# Antibody binding to an EthD family reductase

The target is an EthD family reductase from Halioglobus maricola.

Target sequence: MLGEHIVIKLVYCIAKRDDVDLADFYRIWLEEHGPLVKSLASDLQAVKYVQSHTILPQVNQMFKGARDGLGDPFEGITEVWWESEEDLTQALQTPEGLRAAARLVEDESRIIDFAKSRVFMTEEHTIF

Starting Fv, numbered sequentially along each chain: VH: QVQLQESGPGLVAPSQSLSITCTVSGFSVEDYFLNWVRQPPGKGLEWLGMIAFFNATFYNSALKSRLSISKDNSKSQVFLKMNSLHTDDTARYYCARSNYTYFKYWGQGTTLTVSS VL: DIVLTQSPASLSASVGETVTITCRASGNIESFLAWYQQKQGKSPQLLVYYASRLADGVPSRFSGSGSGTQYSLKINSLQPEDFGSYYCQHSYDYPFTFGGGTKLEIK

Predicted starting complex, target first:
Amino acid sequence: MLGEHIVIKLVYCIAKRDDVDLADFYRIWLEEHGPLVKSLASDLQAVKYVQSHTILPQVNQMFKGARDGLGDPFEGITEVWWESEEDLTQALQTPEGLRAAARLVEDESRIIDFAKSRVFMTEEHTIF
Amino acid sequence: QVQLQESGPGLVAPSQSLSITCTVSGFSVEDYFLNWVRQPPGKGLEWLGMIAFFNATFYNSALKSRLSISKDNSKSQVFLKMNSLHTDDTARYYCARSNYTYFKYWGQGTTLTVSS
Amino acid sequence: DIVLTQSPASLSASVGETVTITCRASGNIESFLAWYQQKQGKSPQLLVYYASRLADGVPSRFSGSGSGTQYSLKINSLQPEDFGSYYCQHSYDYPFTFGGGTKLEIK
Repeated sequence: MLGEHIVIKLVYCIAKRDDVDLADFYRIWLEEHGPLVKSLASDLQAVKYVQSHTILPQVNQMFKGARDGLGDPFEGITEVWWESEEDLTQALQTPEGLRAAARLVEDESRIIDFAKSRVFMTEEHTIF
Repeated sequence: QVQLQESGPGLVAPSQSLSITCTVSGFSVEDYFLNWVRQPPGKGLEWLGMIAFFNATFYNSALKSRLSISKDNSKSQVFLKMNSLHTDDTARYYCARSNYTYFKYWGQGTTLTVSS
Repeated sequence: DIVLTQSPASLSASVGETVTITCRASGNIESFLAWYQQKQGKSPQLLVYYASRLADGVPSRFSGSGSGTQYSLKINSLQPEDFGSYYCQHSYDYPFTFGGGTKLEIK
């Protein structure tokens, strides 16, 4: 039955480590980590990868001021897509997929504060 | 605090079966990989296998026909079962936690002697 | 299966000396290599992971290096507590394997 596979997306809300300079954070993320993810995409069975770098701090401050108790923005978001839940779970049961995941965690630890970051799986629902 | 502790029968006759239990605390067995490693007296370390995410299991290729690894999440336990024991299976058996790649946390090990 | 060949099998050295232990893999393991120290009667303890990363709490006199099929553990300025056995281990593919070990003894 076509349409029984549901595309799923990882969303990673990324907080920078305090001991990493902000310019170095974005440079390493884009120029070093990004290519690493691309080189490992087939091992992960991932079909799309996007980095969104946080911009417009004055606009972000306006959003925060309008919502009592809203926390500070993350430094950015990573999004990764799989064709299905099965593709993701199969990748995490192969040596090459687990190896890829391990390399990514090690590389992230250079610049990402894991305790302040959040990662979770989502299902997209397009409104417009 | 992360802790692992192995327990087993100590002495077993050849051709019999073995079950060794690794009891853990300070973490959930669902969140990490649990490995079995053995060390014959005076010899080096030998990886036996692991249980990974989604209950996937991987075994030492030379031993896989005789090995089974399972877990019971409600008891915080991981089990190593081995059939058709030989005297060459005499060793100290360790369980160890990893996130795939490296064994940071080890139990004390439990000694198995296979002797007639 | 990937075979790890450690050398030397045993080594005698004095406190204060610098020693190097090597680990050769039968195939490229892409730096998925760890080093462990095991003292007599104790469980192994992780020293180095990903070929060159020092585990938390490990003294800086330990260092790992290498890539591809050739890896080394270097111990600068040996201390009395450094004597024991050392093992390399790869996690590139299944089965994971250990090297045969290096026994480091006091001269």

None of these antibodies has been made or assayed; all structures and binding effects are computed predictions.

## Aromatic contacts on the target's helices

Is a colleague right that VH F33Y/Y100T with VL Y49F binds more poorly than its parent, the starting design?

Yes, predicted binding is weaker. In the parent, VH F33 lies against target L98, VH Y100 covers target L98 and R99, and VL Y49 grazes target E106. The mutant cannot be placed reliably, so its contacts are unknown. Threonine may be too small to replace the ring, but no mutation is tested alone.

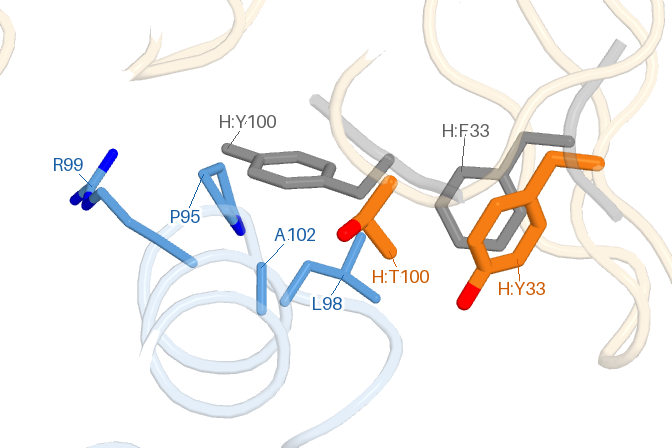
VH Y100T/F33Y near target P95, L98, R99 and A102, with old side chains gray, new ones orange and target residues blue. Each close-up shows one of several predicted models, with close polar atoms joined by dashes; a bond that most other predictions lack is treated as absent in the text.

True or false: VH A56I with VL F32V favors binding?

False; predicted binding is far weaker. The parent's VH A56 sits against target Q93, and VL F32 spans target R99, A102 and R103. No dependable complex emerges for the mutant. Isoleucine could crowd its site, and valine probably lacks the ring's reach along the arginine side chains.

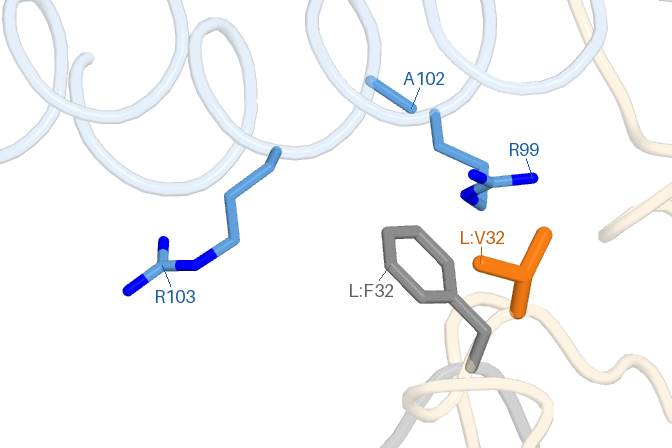
VL F32V beside target R99, A102 and R103.

What is the call on VH F54A with VL Y92V/D93G: keep, cut or indifferent?

Cut; computed binding drops sharply. In the parent, VH F54 covers target T89, L92 and Q93, while VL Y92 packs against target R99 and makes a backbone hydrogen bond with it. VL D93 brushes target P95 and R99. How the mutant sits is uncertain, but removing both rings plausibly costs much of this packing.

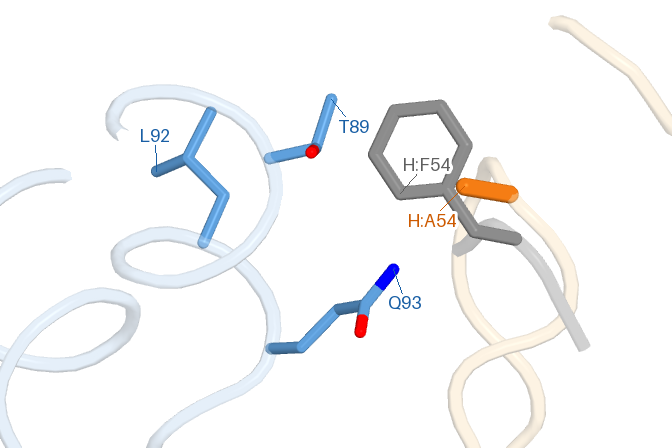
VH F54A beside target T89, L92 and Q93.

## The VH loops and their VL neighbors

What does VH Y102K do to binding?

Predicted binding strengthens, and this mutant becomes the parent. Neither tyrosine nor lysine at this CDR-H3 position keeps a steady contact with the target. Elsewhere, VL R53 gains a hydrogen bond to the backbone of target E106. The benefit seems indirect, and the contacts do not show how it arises.

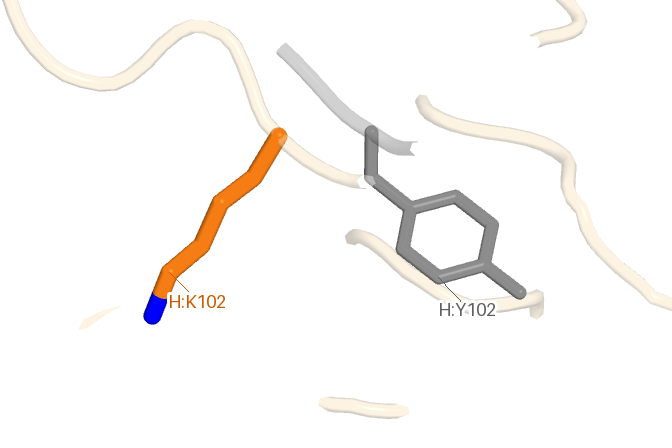
VH Y102K, with no target residue near enough to draw.

Should VH F54V/F58K with VL E30D go into affinity maturation?

No; it is predicted to undermine binding. VH V54 keeps target T89 but loses Q93, which VH position 58 only skims before and after. The shorter VL D30 gives up the salt bridge to target R103, and VL R53 loses its new hydrogen bond. Added packing by VH A52, VH F53 and VL D93, on target Q93, L92 and P95 respectively, apparently cannot compensate.

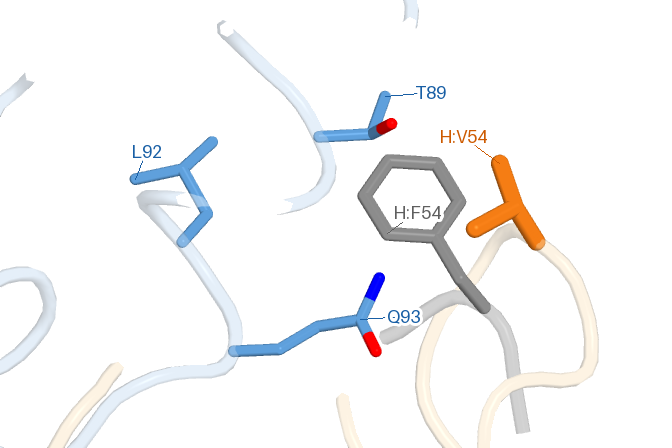
VH F54V beside target T89, L92 and Q93.

Is VH F33W/T101M with VL Y94I a gain-of-affinity mutant?

No, predicted affinity is about the same, so the parent stays. VH W33 still meets target L98, and VL I94 still meets target P95. Whereas VH T101 hardly reaches target A102, the longer methionine rests on both A102 and E106. Loss of the hydrogen bond from VL R53 to the target E106 backbone may offset that.

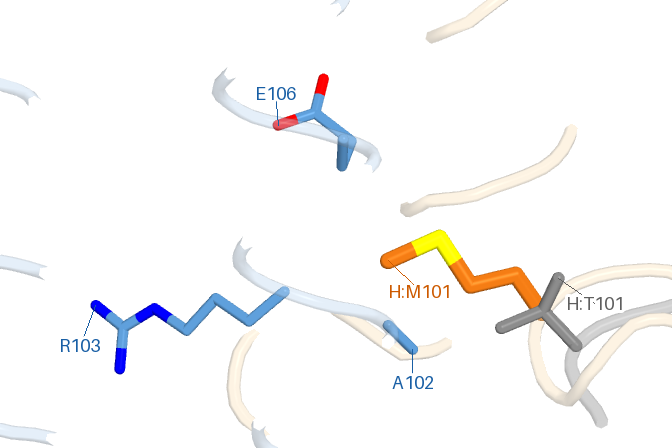
VH T101M beside target A102, R103 and E106.

Is it true that VH F58Y with VL F32V/Y92D binds more poorly than the parent?

Yes, it is predicted to bind far more poorly. The parent's VH F58 only grazes target Q93, but both VL rings lie against target R99, and VL F32 also reaches target A102. The mutant has no trustworthy placement. Although aspartate could pair with arginine, charge seems a poor substitute for this packing.

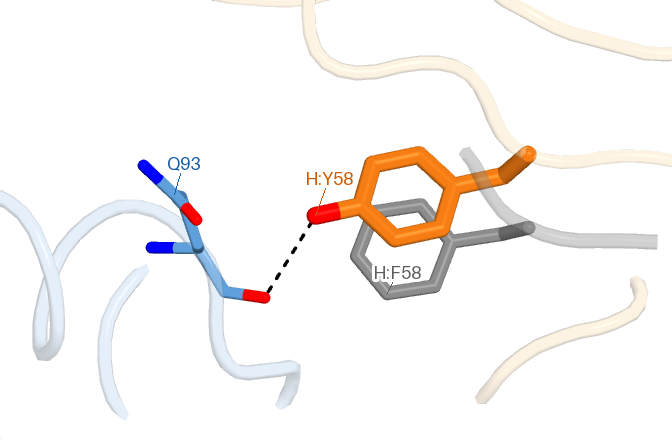
VH F58Y beside target Q93.

True or false: VH F53Y with VL Y94T favors binding?

True; modelled binding improves, and both mutations enter the parent. VH position 53 moves from a glancing contact with target Q93 to packing against target L98, while the smaller VL T94 largely releases target P95. Target E106 gains packing from VL R53 and VH T101, plus a hydrogen bond from the latter. The tyrosine's hydroxyl may favor a different ring position, though either mutation could be responsible.

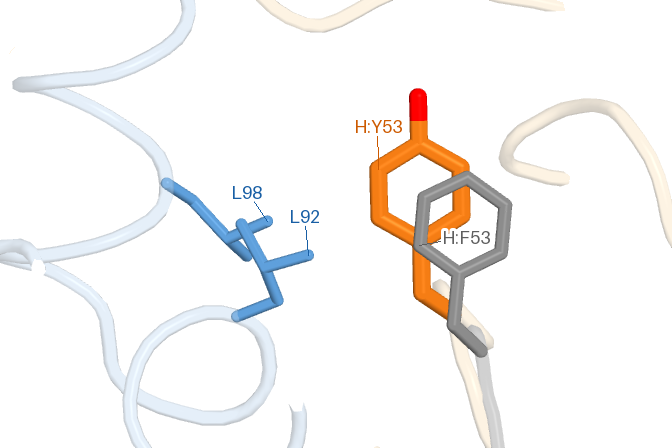
VH F53Y beside target L92 and L98.

## CDR-H3 and target A102

Keep, cut or indifferent: where does VH T101L fall?

Indifferent; predicted binding is essentially flat, and the parent stays. Lacking a hydroxyl, leucine trades the hydrogen bond and packing at target E106 for nonpolar contact with target A102. VH Y100 gains a hydrogen bond to the target P95 backbone, while VH F58, VL F32 and VL R53 each give up some contact. The changes appear to cancel.

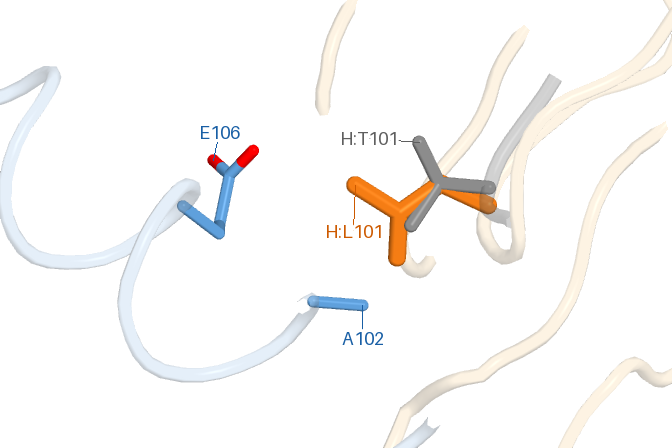
VH T101L beside target A102 and E106.

What consequence does VH D31G/S98A/Y100L have for binding?

Little or none is predicted, so it is not carried forward. VH positions 31 and 98 make no lasting target contact in either form. VH Y100 covers target L98, R99 and A102, whereas leucine settles on target A101 and A102. That nonpolar match may balance losses elsewhere, including the salt bridge between VL D93 and target R99.

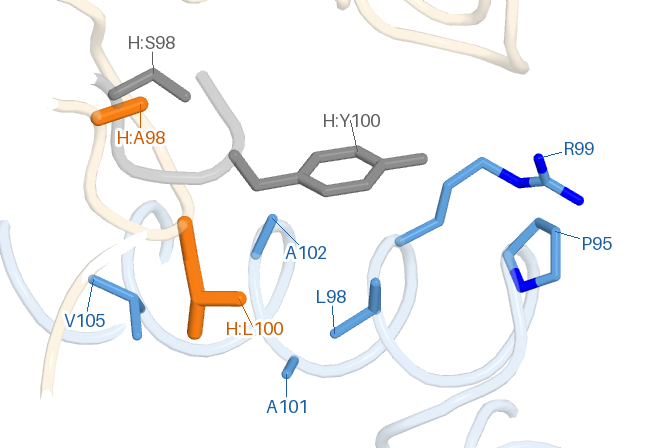
VH Y100L/S98A near target P95, L98, R99, A101, A102 and V105.

## CDR-H2 and the VL contacts

Does VH Y53V/A56M with VL Y92I belong in affinity maturation?

No; binding is expected to suffer greatly. The parent sets VH Y53 against target L98, VH A56 against target Q93 and VL Y92 against target R99. The mutant's arrangement is unresolved. Branched aliphatic side chains may replace the flat rings poorly, or methionine may be too bulky.

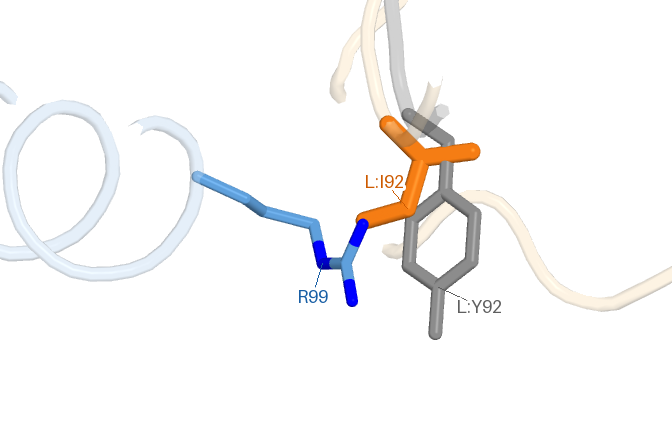
VL Y92I beside target R99, with the mutant overlaid on the parent's pose.

Does VH F58Q with VL F32L/Y49R gain affinity?

No, computed affinity falls steeply. VH F58 covers target P95 and L98, but glutamine only brushes target Q93. VL L32 keeps target R99 while losing A102 and R103, and VH T101 loses its hold on target E106. VL R49 turns a faint contact with that glutamate into a salt bridge, which seemingly cannot repay the lost packing.

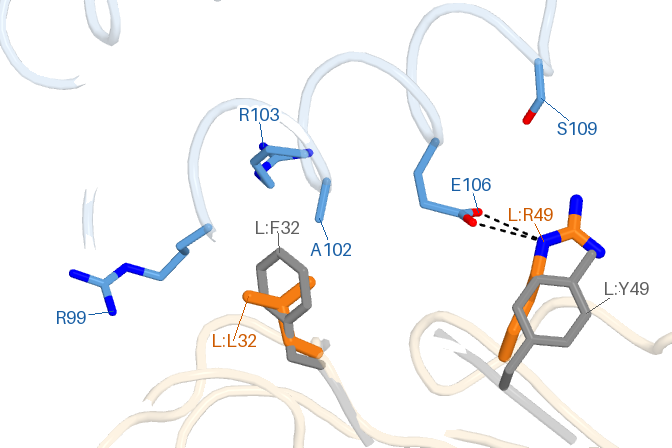
VL F32L/Y49R near target R99, A102, R103, E106 and S109.

Would a colleague be right to expect poorer binding from VH Y53F/K102H with VL S31R?

Yes, modelled binding weakens. Without its hydroxyl, VH position 53 leaves target L98 and again just skims Q93. VH Y100 loses target A102, and VH T101 loses target E106. The other mutated positions have no steady target contact before or after. This reversal supports a role for VH Y53, although VH position 102 can also matter from a distance.

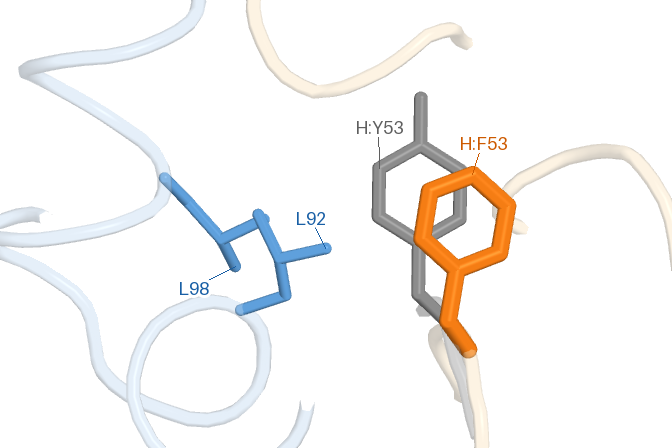
VH Y53F beside target L92 and L98.

## CDR-H3 along target A101 to E106

True or false: VH D31G/Y100L/T101L favors binding?

True; predicted binding improves, making this the parent. VH L100 keeps target L98 and A102 and exchanges R99 for A101. VH L101 gives up threonine's hydrogen bond but spans target A102, V105 and E106. VH position 31 still has no steady contact, and VL R53 and D93 lose some of theirs.

Each leucine appears earlier in a mutant with no clear effect. They may work together to cover the helix's nonpolar face, though VH G31 or the absence of VH S98A could contribute.

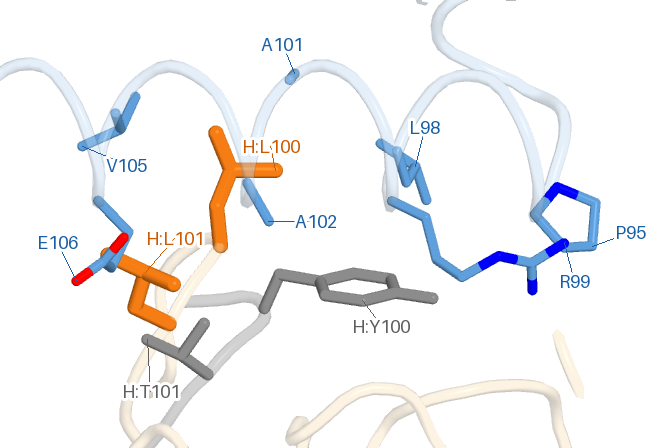
VH Y100L/T101L near target L98, R99, A101, A102, V105 and E106.

What is the call on VH T57E/L101K with VL R53K: keep, cut or indifferent?

Cut; predicted binding worsens. VH K101 retains only target V105, with no salt bridge to target E106, and VH position 57 still lacks steady contact. VL K53 preserves the salt bridge to target E106 and adds a hydrogen bond to target S109, while VL D93 regains its bridge to target R99. However, VH F33 loses target L98 and VL F32 loses target R99. Lost packing appears to outweigh the polar gains.

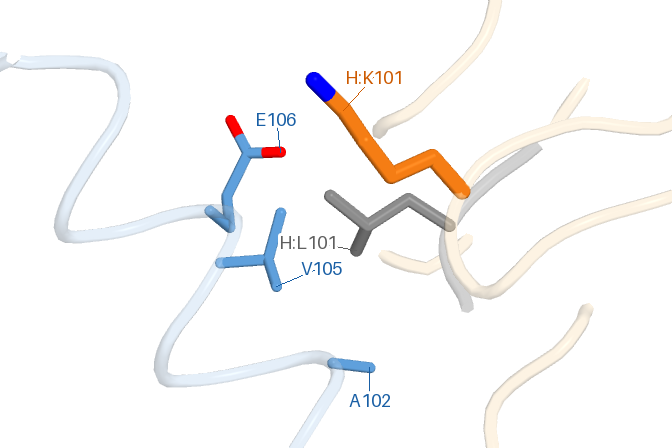
VH L101K beside target A102, V105 and E106.

## The whole interface

The best design carries VH D31G/F53Y/Y100L/T101L/Y102K and VL Y94T, and is predicted to bind far better than the start.

Final Fv: VH: QVQLQESGPGLVAPSQSLSITCTVSGFSVEGYFLNWVRQPPGKGLEWLGMIAYFNATFYNSALKSRLSISKDNSKSQVFLKMNSLHTDDTARYYCARSNLLKFKYWGQGTTLTVSS VL: DIVLTQSPASLSASVGETVTITCRASGNIESFLAWYQQKQGKSPQLLVYYASRLADGVPSRFSGSGSGTQYSLKINSLQPEDFGSYYCQHSYDTPFTFGGGTKLEIK

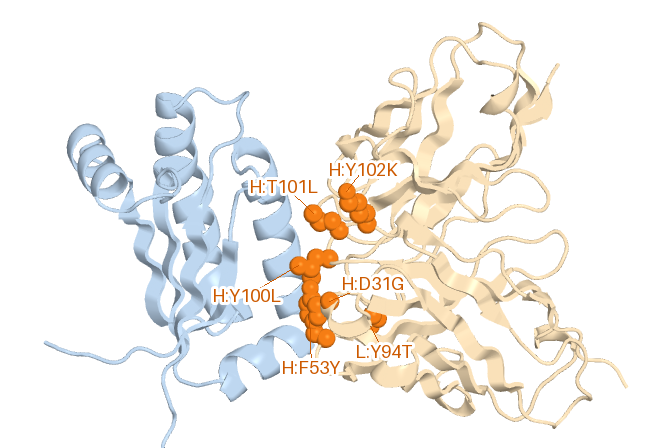
The final complex, with the target pale blue, the binder pale orange and side chains that differ from the start as orange spheres.

The predictions favor broad packing over the target's helices. VH F33, Y53 and F58 surround target L98 with rings, while VH F54 covers target T89, L92 and Q93 beside a small VH A56. Paired leucines at VH 100 and 101 suit the nonpolar patch of target A101, A102 and V105, and lysine is preferred to tyrosine at VH 102. In VL, the models favor aromatic F32 and Y92 against target R99, with Y50 and a positive R53 at target E106.

The predictions argue against shrinking VH F54, VH F58, VL F32 or VL Y92, enlarging VH A56, or trading packing for charge, although each of these warnings comes from mutants with several changes.